Scientist: The site on this Chloroflexota adenylate kinase mixes charged side chains, exposed backbone and greasy patches. How does a 78-residue minibinder satisfy them all?

The target is: MGLQPRDDVVLLLGAPGSGKGTQARFLADTLGIPHIASGDLLRDHRGRGTALGHAAQTYMDRGDLVPDSLVVDMICARMNEPDACRGALLDGFPRTVAQDQALGDRLAVRGSGVRAAIYFEVPLEVLIDRLAGRWLCRRCQASYHEVYRQPERNGTCDRCQGELYQRSDDKREVVANRVSVYLRDTLPVVERYEQRGLLRRIDGDRPIEVVRDALRSALELHAEVAA

The starting binder is: SRVLDTFSDGEEKKDFEEFVEKLKEKAKEKPITASDFKRVLRSFAQFQDSFTLSEINYYFSELSEEEWEDILKEVLSQ

This is the structural model for those sequences.
């Protein structure tokens, strides 16, 4: 029954600290599609020994950027795996308009496309608060936050008693600059999907369950339209 | 250093450790310049999450060649 979506890709968009990673498993499970994260893409291809993974590694070994067309080929090859027969949830790509154009062109060739772009929106000050103040254990890498997840003993890891250290760039100004660079590159992609009527804005500055309810509503609205 | 801190936890740590081991092997064959290091690091960063990529892009715009030389020495010494 019989309605297979022609547009089978869902995008996850959001700044660092927006909470999109927290929701990715919920979304993948709810939609019945794999979460394809840019951070895992190369590992997946290398683990399978694919020709595309070897080609990408050749660029990387030379210190050359991997072309957007090759990254898109890697995404499409991953989408040909059995677990992606109903589509894919893409995270971390596209990050720029040029990458979005490359993705769209290739999806169109395979008779596919983006059906929705989910944008996790969080005010800049909240993003900075979430990203500043992190502390890590030097020994076991357990993560702490000076406000939201404090260790029982200051400076000492609860798990292994190792020394806690703060990343050298955790100061608010540095964090703010990094978030701003991300937004400058990514907001034009968000605007493109809004203009196409495919954007779903999610208030990421809400409790996890409220965000999940909003996602259910956004997905059900899209499904009702497709039916 | 800040570059090392960027890759200090999670799945990215394992990927970075592998990247560093390959870099060390290349360094045994011939000296690696800071320019070479930046090129291979940029290519490596393409496949990292958005925060990591943003951090590395920020460092490419803001750090001096001398700072990159110090970072490279630190990376090769770990």

Colleague: We can compare each variant with the reference, the best design so far. All structures and binding effects here are computed, not measured.

Scientist: Binder Asp49, in a loop, grazes target Ser38 and Arg95, while Tyr58 in helix 4 rests on target Asn177 and Arg178. Would ordering D49K with Y58F give me a better binder?

Colleague: No, a worse one is predicted, with no reliable placement on the target. Lysine near Arg95 may be repelled, but the two substitutions can't be separated.

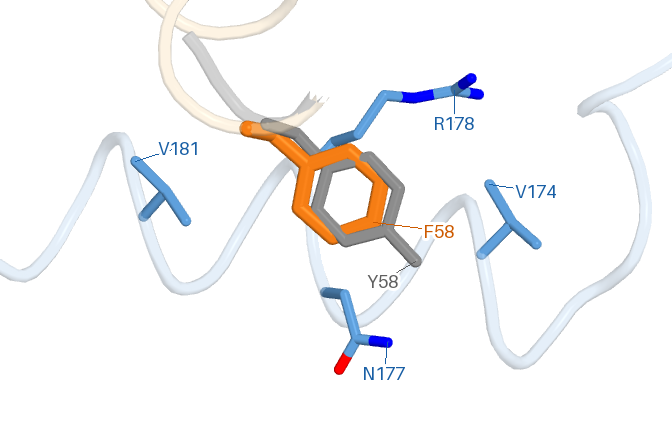
Y58F, laid onto the earlier pose near Asn177 and Arg178, with the old side chain gray, the new one orange and target residues blue. Only one of the repeated predictions is pictured each time, with dashes for its possible hydrogen bonds; the text goes by what most predictions agree on, which may be fewer bonds.

Scientist: Good or bad for binding: S1H with Q46Y? Binder Ser1 has no lasting contact. Gln46 in helix 3 lies against target Leu65 and Val66, hydrogen-bonding to Val66's backbone and, through its own backbone, to Arg95.

Colleague: Bad, by prediction, and the pose becomes uncertain. Losing the glutamine amide is a plausible cause, though S1H could contribute.

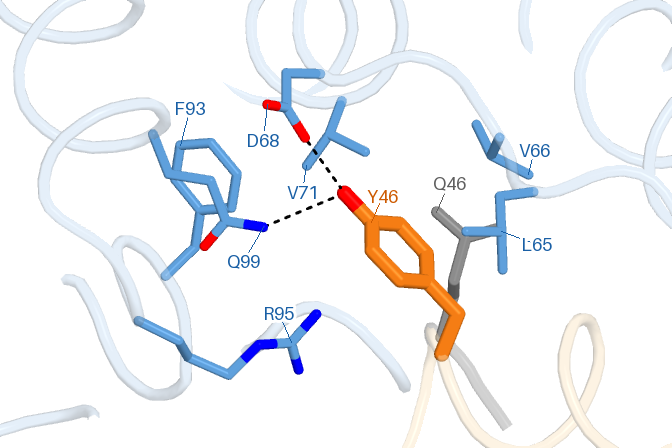
Q46Y beside target Leu65, Val66 and Arg95.

Scientist: Binder Phe47 in helix 3 nestles among target Leu42, Met60, Val66, Val71 and Met74, with a backbone hydrogen bond to Gly39. Is F47Y an improvement?

Colleague: No, it's a predicted step backward, without a dependable pose. This greasy pocket probably accommodates a hydroxyl poorly.

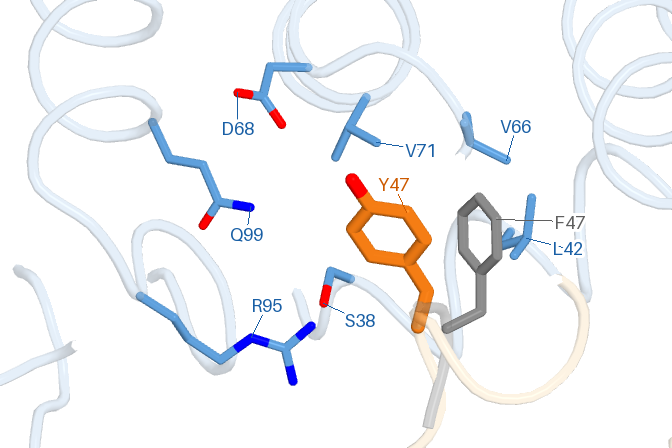
F47Y among target Leu42, Val66 and Val71.

Scientist: Binder Asp15 in helix 2 pairs with target Arg43. Arg39 in helix 3 pairs with target Asp64, touches Gly63 and hydrogen-bonds to Arg62's backbone. Should I order D15N with R39L?

Colleague: No, expect a worse binder. No convincing complex emerges. Each substitution removes a salt-bridging charge, so either could be responsible.

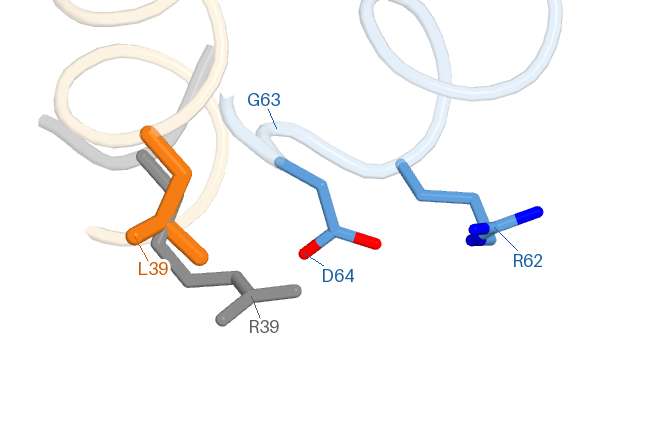
R39L near target Arg62, Gly63 and Asp64.

Scientist: Binder Val40 in helix 3 sits against target Gly63. Is V40M good or bad?

Colleague: Good, the prediction says, so it becomes the reference. Met40 still touches only Gly63, leaving the gain unexplained by contacts. A longer side chain may cover that loop better.

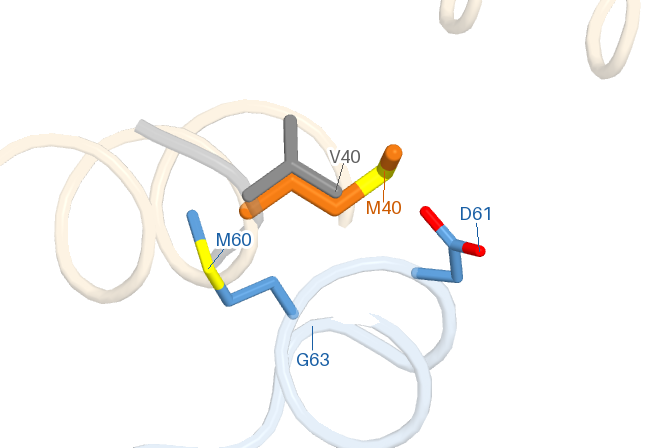
V40M near target Met60, Asp61 and Gly63.

Scientist: Binder Ser43 in helix 3 touches target Met60 and hydrogen-bonds to Asp64's backbone. Ser54 in helix 4 skims target Arg178 and Tyr182. Does S43N with S54A improve on the reference?

Colleague: No, it's a large predicted step backward, with no trustworthy pose. Asparagine may be too big for serine's spot, although S54A could share the blame.

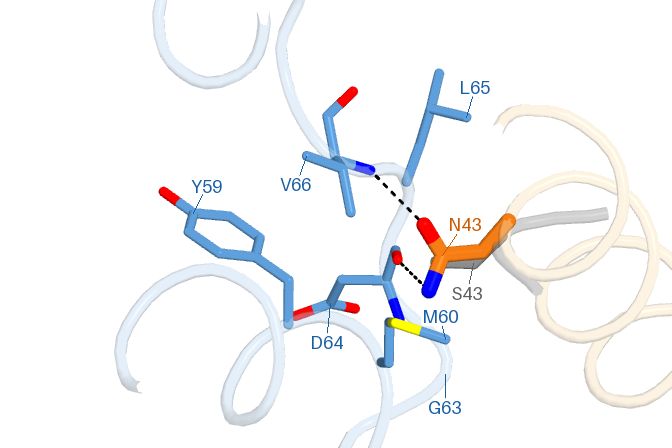
S43N beside target Met60, Gly63 and Asp64.

Scientist: Binder Thr6 in helix 1 brushes target Arg167 and Asp169, and Met40 touches Gly63. Would T6I with M40Y give me a better binder?

Colleague: Yes, a better one is predicted, and both carry forward. Ile6 remains peripheral, while Tyr40 covers target Arg62 as well as Gly63. Binder Asp5 gains a backbone hydrogen bond to target Arg167, Glu55 loses its salt bridge there, and Ser43 leaves target Met60. The broad ring may help, but this pair can't establish that.

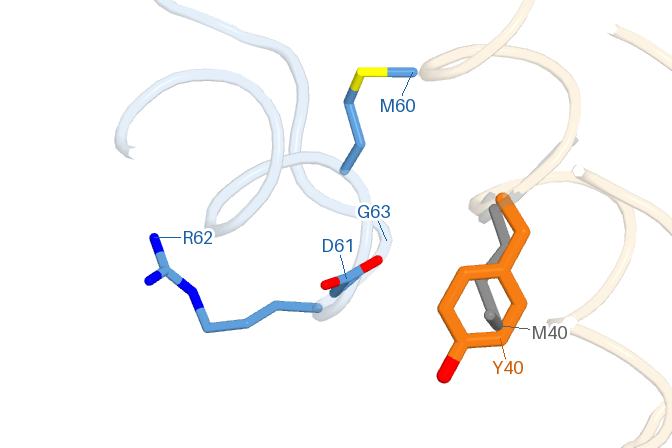
M40Y near target Arg62 and Gly63.

Scientist: Binder Gln46 still lies along target Leu65 and Val66, bonded to Val66's backbone. Good or bad: Q46K?

Colleague: Bad, as modelled. Lys46 keeps Leu65 and forms a salt bridge with target Asp68, but loses Val66. The new charge pair apparently can't replace the backbone hydrogen bond.

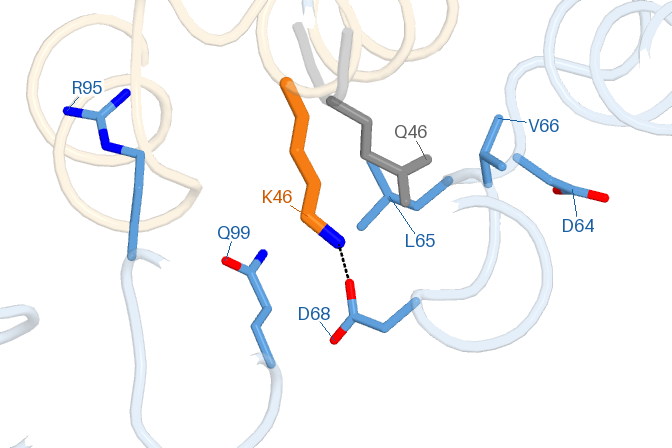
Q46K among target Leu65, Val66 and Asp68.

Scientist: Binder Ser50 in helix 4 hydrogen-bonds to target Arg95 and touches Tyr182. Is S50E an improvement?

Colleague: Yes, a large predicted improvement, and our new reference. Glu50 forms a salt bridge with target Lys20, hydrogen-bonds to Tyr182 and Gly92's backbone, and still touches Arg95. Binder Phe51 trades target Arg178 for Ala15, and Asp5 loses its bond to Arg167. The longer acid probably reaches enough hydrogen-bond donors and positive charge to outweigh repulsion from nearby target Asp91.

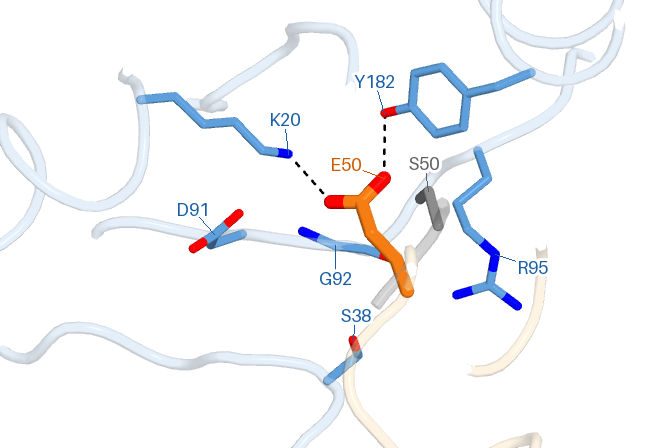
S50E among target Lys20, Asp91, Gly92, Arg95 and Tyr182.

Scientist: With binder Gln46 holding target Leu65 and Val66, would ordering Q46F get me a better binder?

Colleague: No, a far worse one is predicted. Phe46 shifts to target Val71 and Arg95, while binder Phe47 loses Val71 and Glu11 loses its salt bridge to target Arg43. The ring can't supply the hydrogen bond to Val66 and may crowd its neighbor.

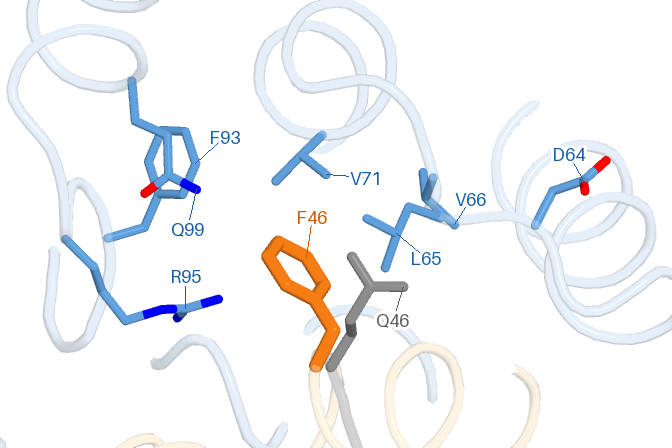
Q46F near target Val66, Val71 and Arg95.

Scientist: Binder Tyr40 covers target Arg62 and Gly63. Good or bad: Y40T?

Colleague: Very bad, computationally. Thr40 reaches only Gly63. Binder Glu11 and Phe47 lose target Arg43 and Ala56 respectively, and Phe51 moves from Ala15 to Leu131. A short, branched side chain may let the whole binder shift.

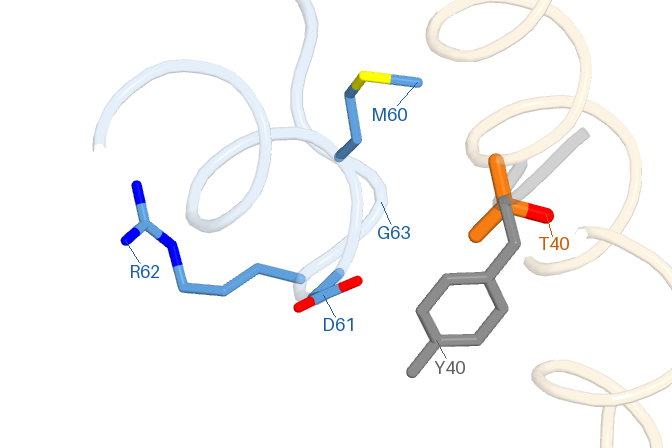
Y40T near target Arg62 and Gly63.

Scientist: Binder Tyr58 lies across target Val174, Asn177 and Arg178. Does Y58A improve on the reference?

Colleague: No, it's predicted to be on par, so Tyr58 stays. Ala58 hardly reaches Asn177 and Arg178, while binder Arg2 picks up target Ser168. The ring seems to contribute little overall.

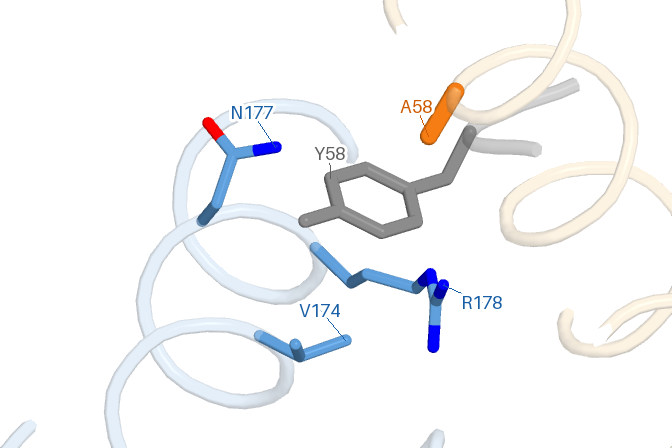
Y58A facing target Val174, Asn177 and Arg178.

Scientist: Binder Phe51 in helix 4 contacts target Ala15, Pro16, Lys20 and Tyr182. Would F51W give me a better binder?

Colleague: No, an equivalent one is expected, so we keep Phe51. Trp51 retains Pro16 but turns toward Leu131, Arg178 and Val179, its backbone bonding to Arg178. Binder Gln48 gains a backbone hydrogen bond to target Ser38. The exchanged contacts seem to balance.

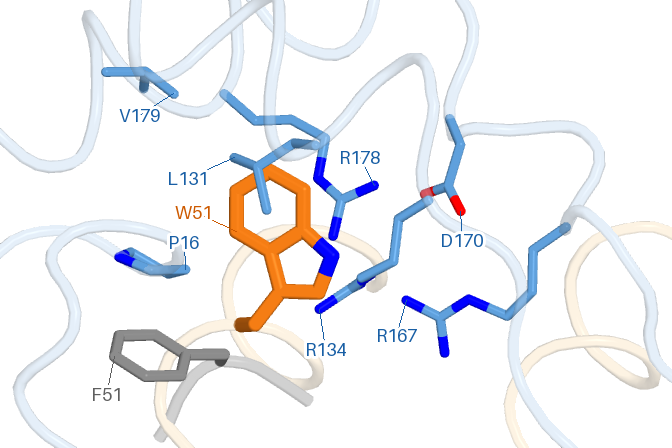
F51W among target Pro16, Leu131, Arg178 and Val179.

Scientist: Is Y40M good or bad, given binder Tyr40's contacts with target Arg62 and Gly63?

Colleague: Bad, in the prediction. Met40 keeps only Gly63, and binder Arg39 loses its hydrogen bond to Arg62's backbone. This isolates tyrosine's advantage, which probably comes from covering the loop and steadying Arg39.

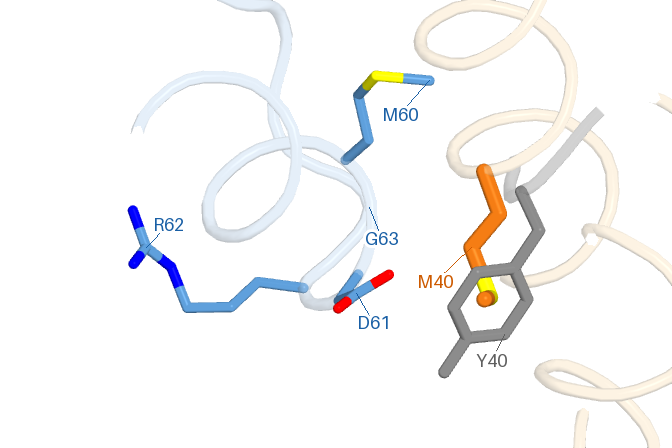
Y40M near target Arg62 and Gly63.

Scientist: Is F51Y an improvement, where binder Phe51 meets target Ala15, Pro16, Lys20 and Tyr182?

Colleague: No, it's modelled as on par, and the reference stands. Tyr51 touches Ala15 and Pro16 and hydrogen-bonds to the Gly14 and Ala15 backbone. Those bonds may just offset losing Lys20 and Tyr182.

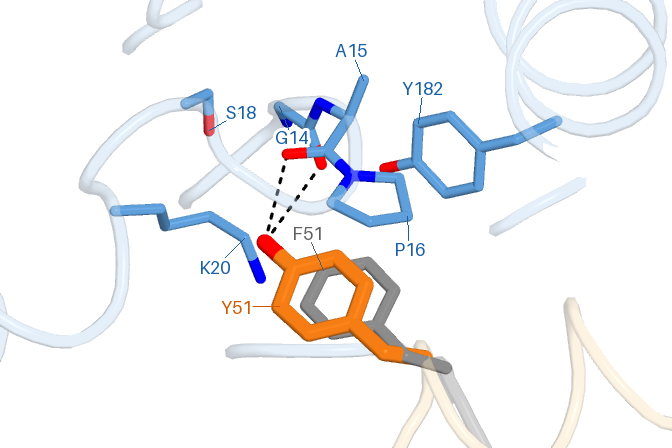
F51Y beside target Gly14, Ala15 and Pro16.

Scientist: Binder Glu18 in helix 2 forms a salt bridge with target Arg46. Should I order E18Q?

Colleague: No, it's predicted to bind worse. Gln18 still hydrogen-bonds to Arg46, which suggests the charge itself matters.

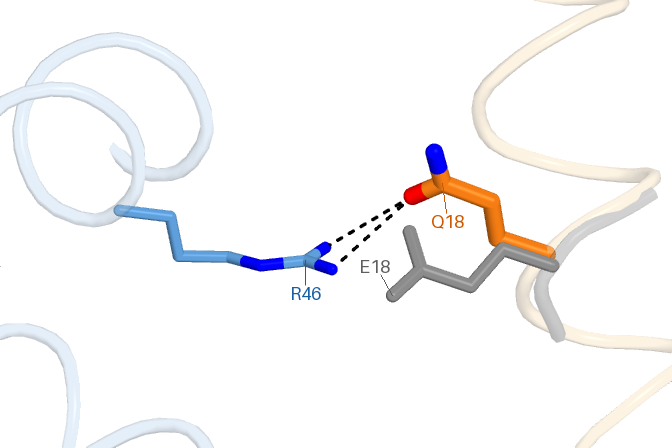
E18Q facing target Arg46.

Scientist: Binder Lys26 in helix 2 hydrogen-bonds to target Asp61's backbone, and Phe51 touches Ala15, Pro16, Lys20 and Tyr182. Good or bad: K26R with F51L?

Colleague: Very bad, by prediction. Arg26 keeps that bond and adds a salt bridge to Asp61, but Leu51 touches only target Leu131. Binder Glu50 loses its hydrogen bond to Tyr182, Phe47 trades target Ala56 for Leu41, and Gln48 gains a backbone bond to Ser38. Losing the ring is the likelier cause, though neither substitution is isolated.

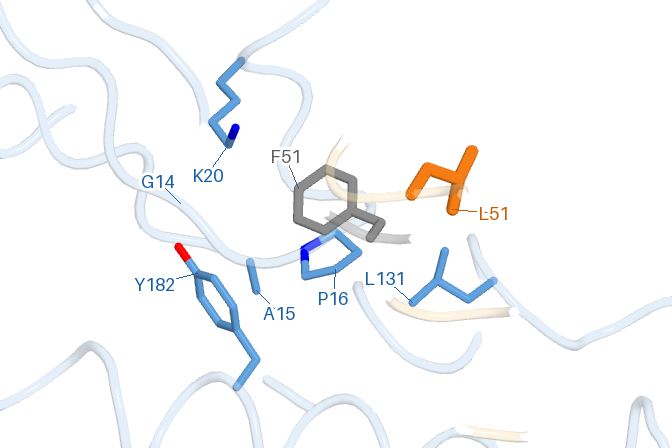
F51L near target Pro16, Leu131 and Tyr182.

Scientist: Which design comes out best overall?

Colleague: The one carrying T6I, V40Y and S50E. It is predicted to bind far better than the start, with a confidently modelled interface.

Its sequence is: SRVLDIFSDGEEKKDFEEFVEKLKEKAKEKPITASDFKRYLRSFAQFQDEFTLSEINYYFSELSEEEWEDILKEVLSQ

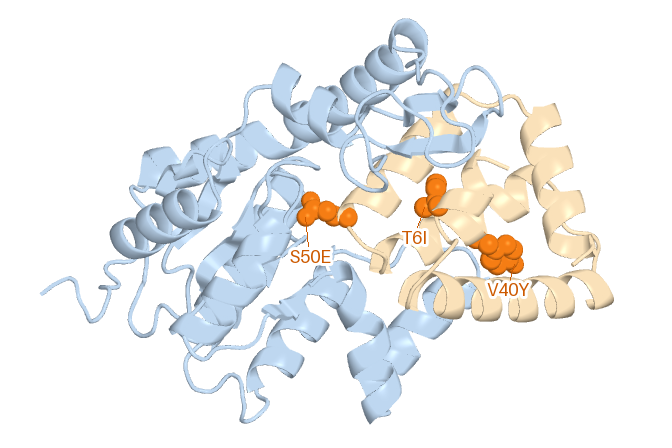
The whole final complex, target pale blue and binder pale orange, with side chains that differ from the start as orange spheres.

Scientist: So what does this target want from a binder?

Colleague: In helix 3, the predictions favor Phe47 in the hydrophobic pocket, Gln46 bonded to target Val66's backbone, and Tyr40 over target Arg62 and Gly63. In helix 4, they favor Glu50 reaching target Lys20, beside an aromatic at 51, where phenylalanine, tyrosine and tryptophan fare alike. Tyr58 appears dispensable. In helix 2, they favor an acid at 18 facing target Arg46, while Glu11 and Asp15 pair with target Arg43.

Keeping binder Arg39 and Ser43 is prudent, as is avoiding leucine at 51, though that evidence comes from paired substitutions. More directly, the predictions argue against a hydroxyl on Phe47, lysine or phenylalanine at 46, smaller side chains at 40, and neutralizing Glu18.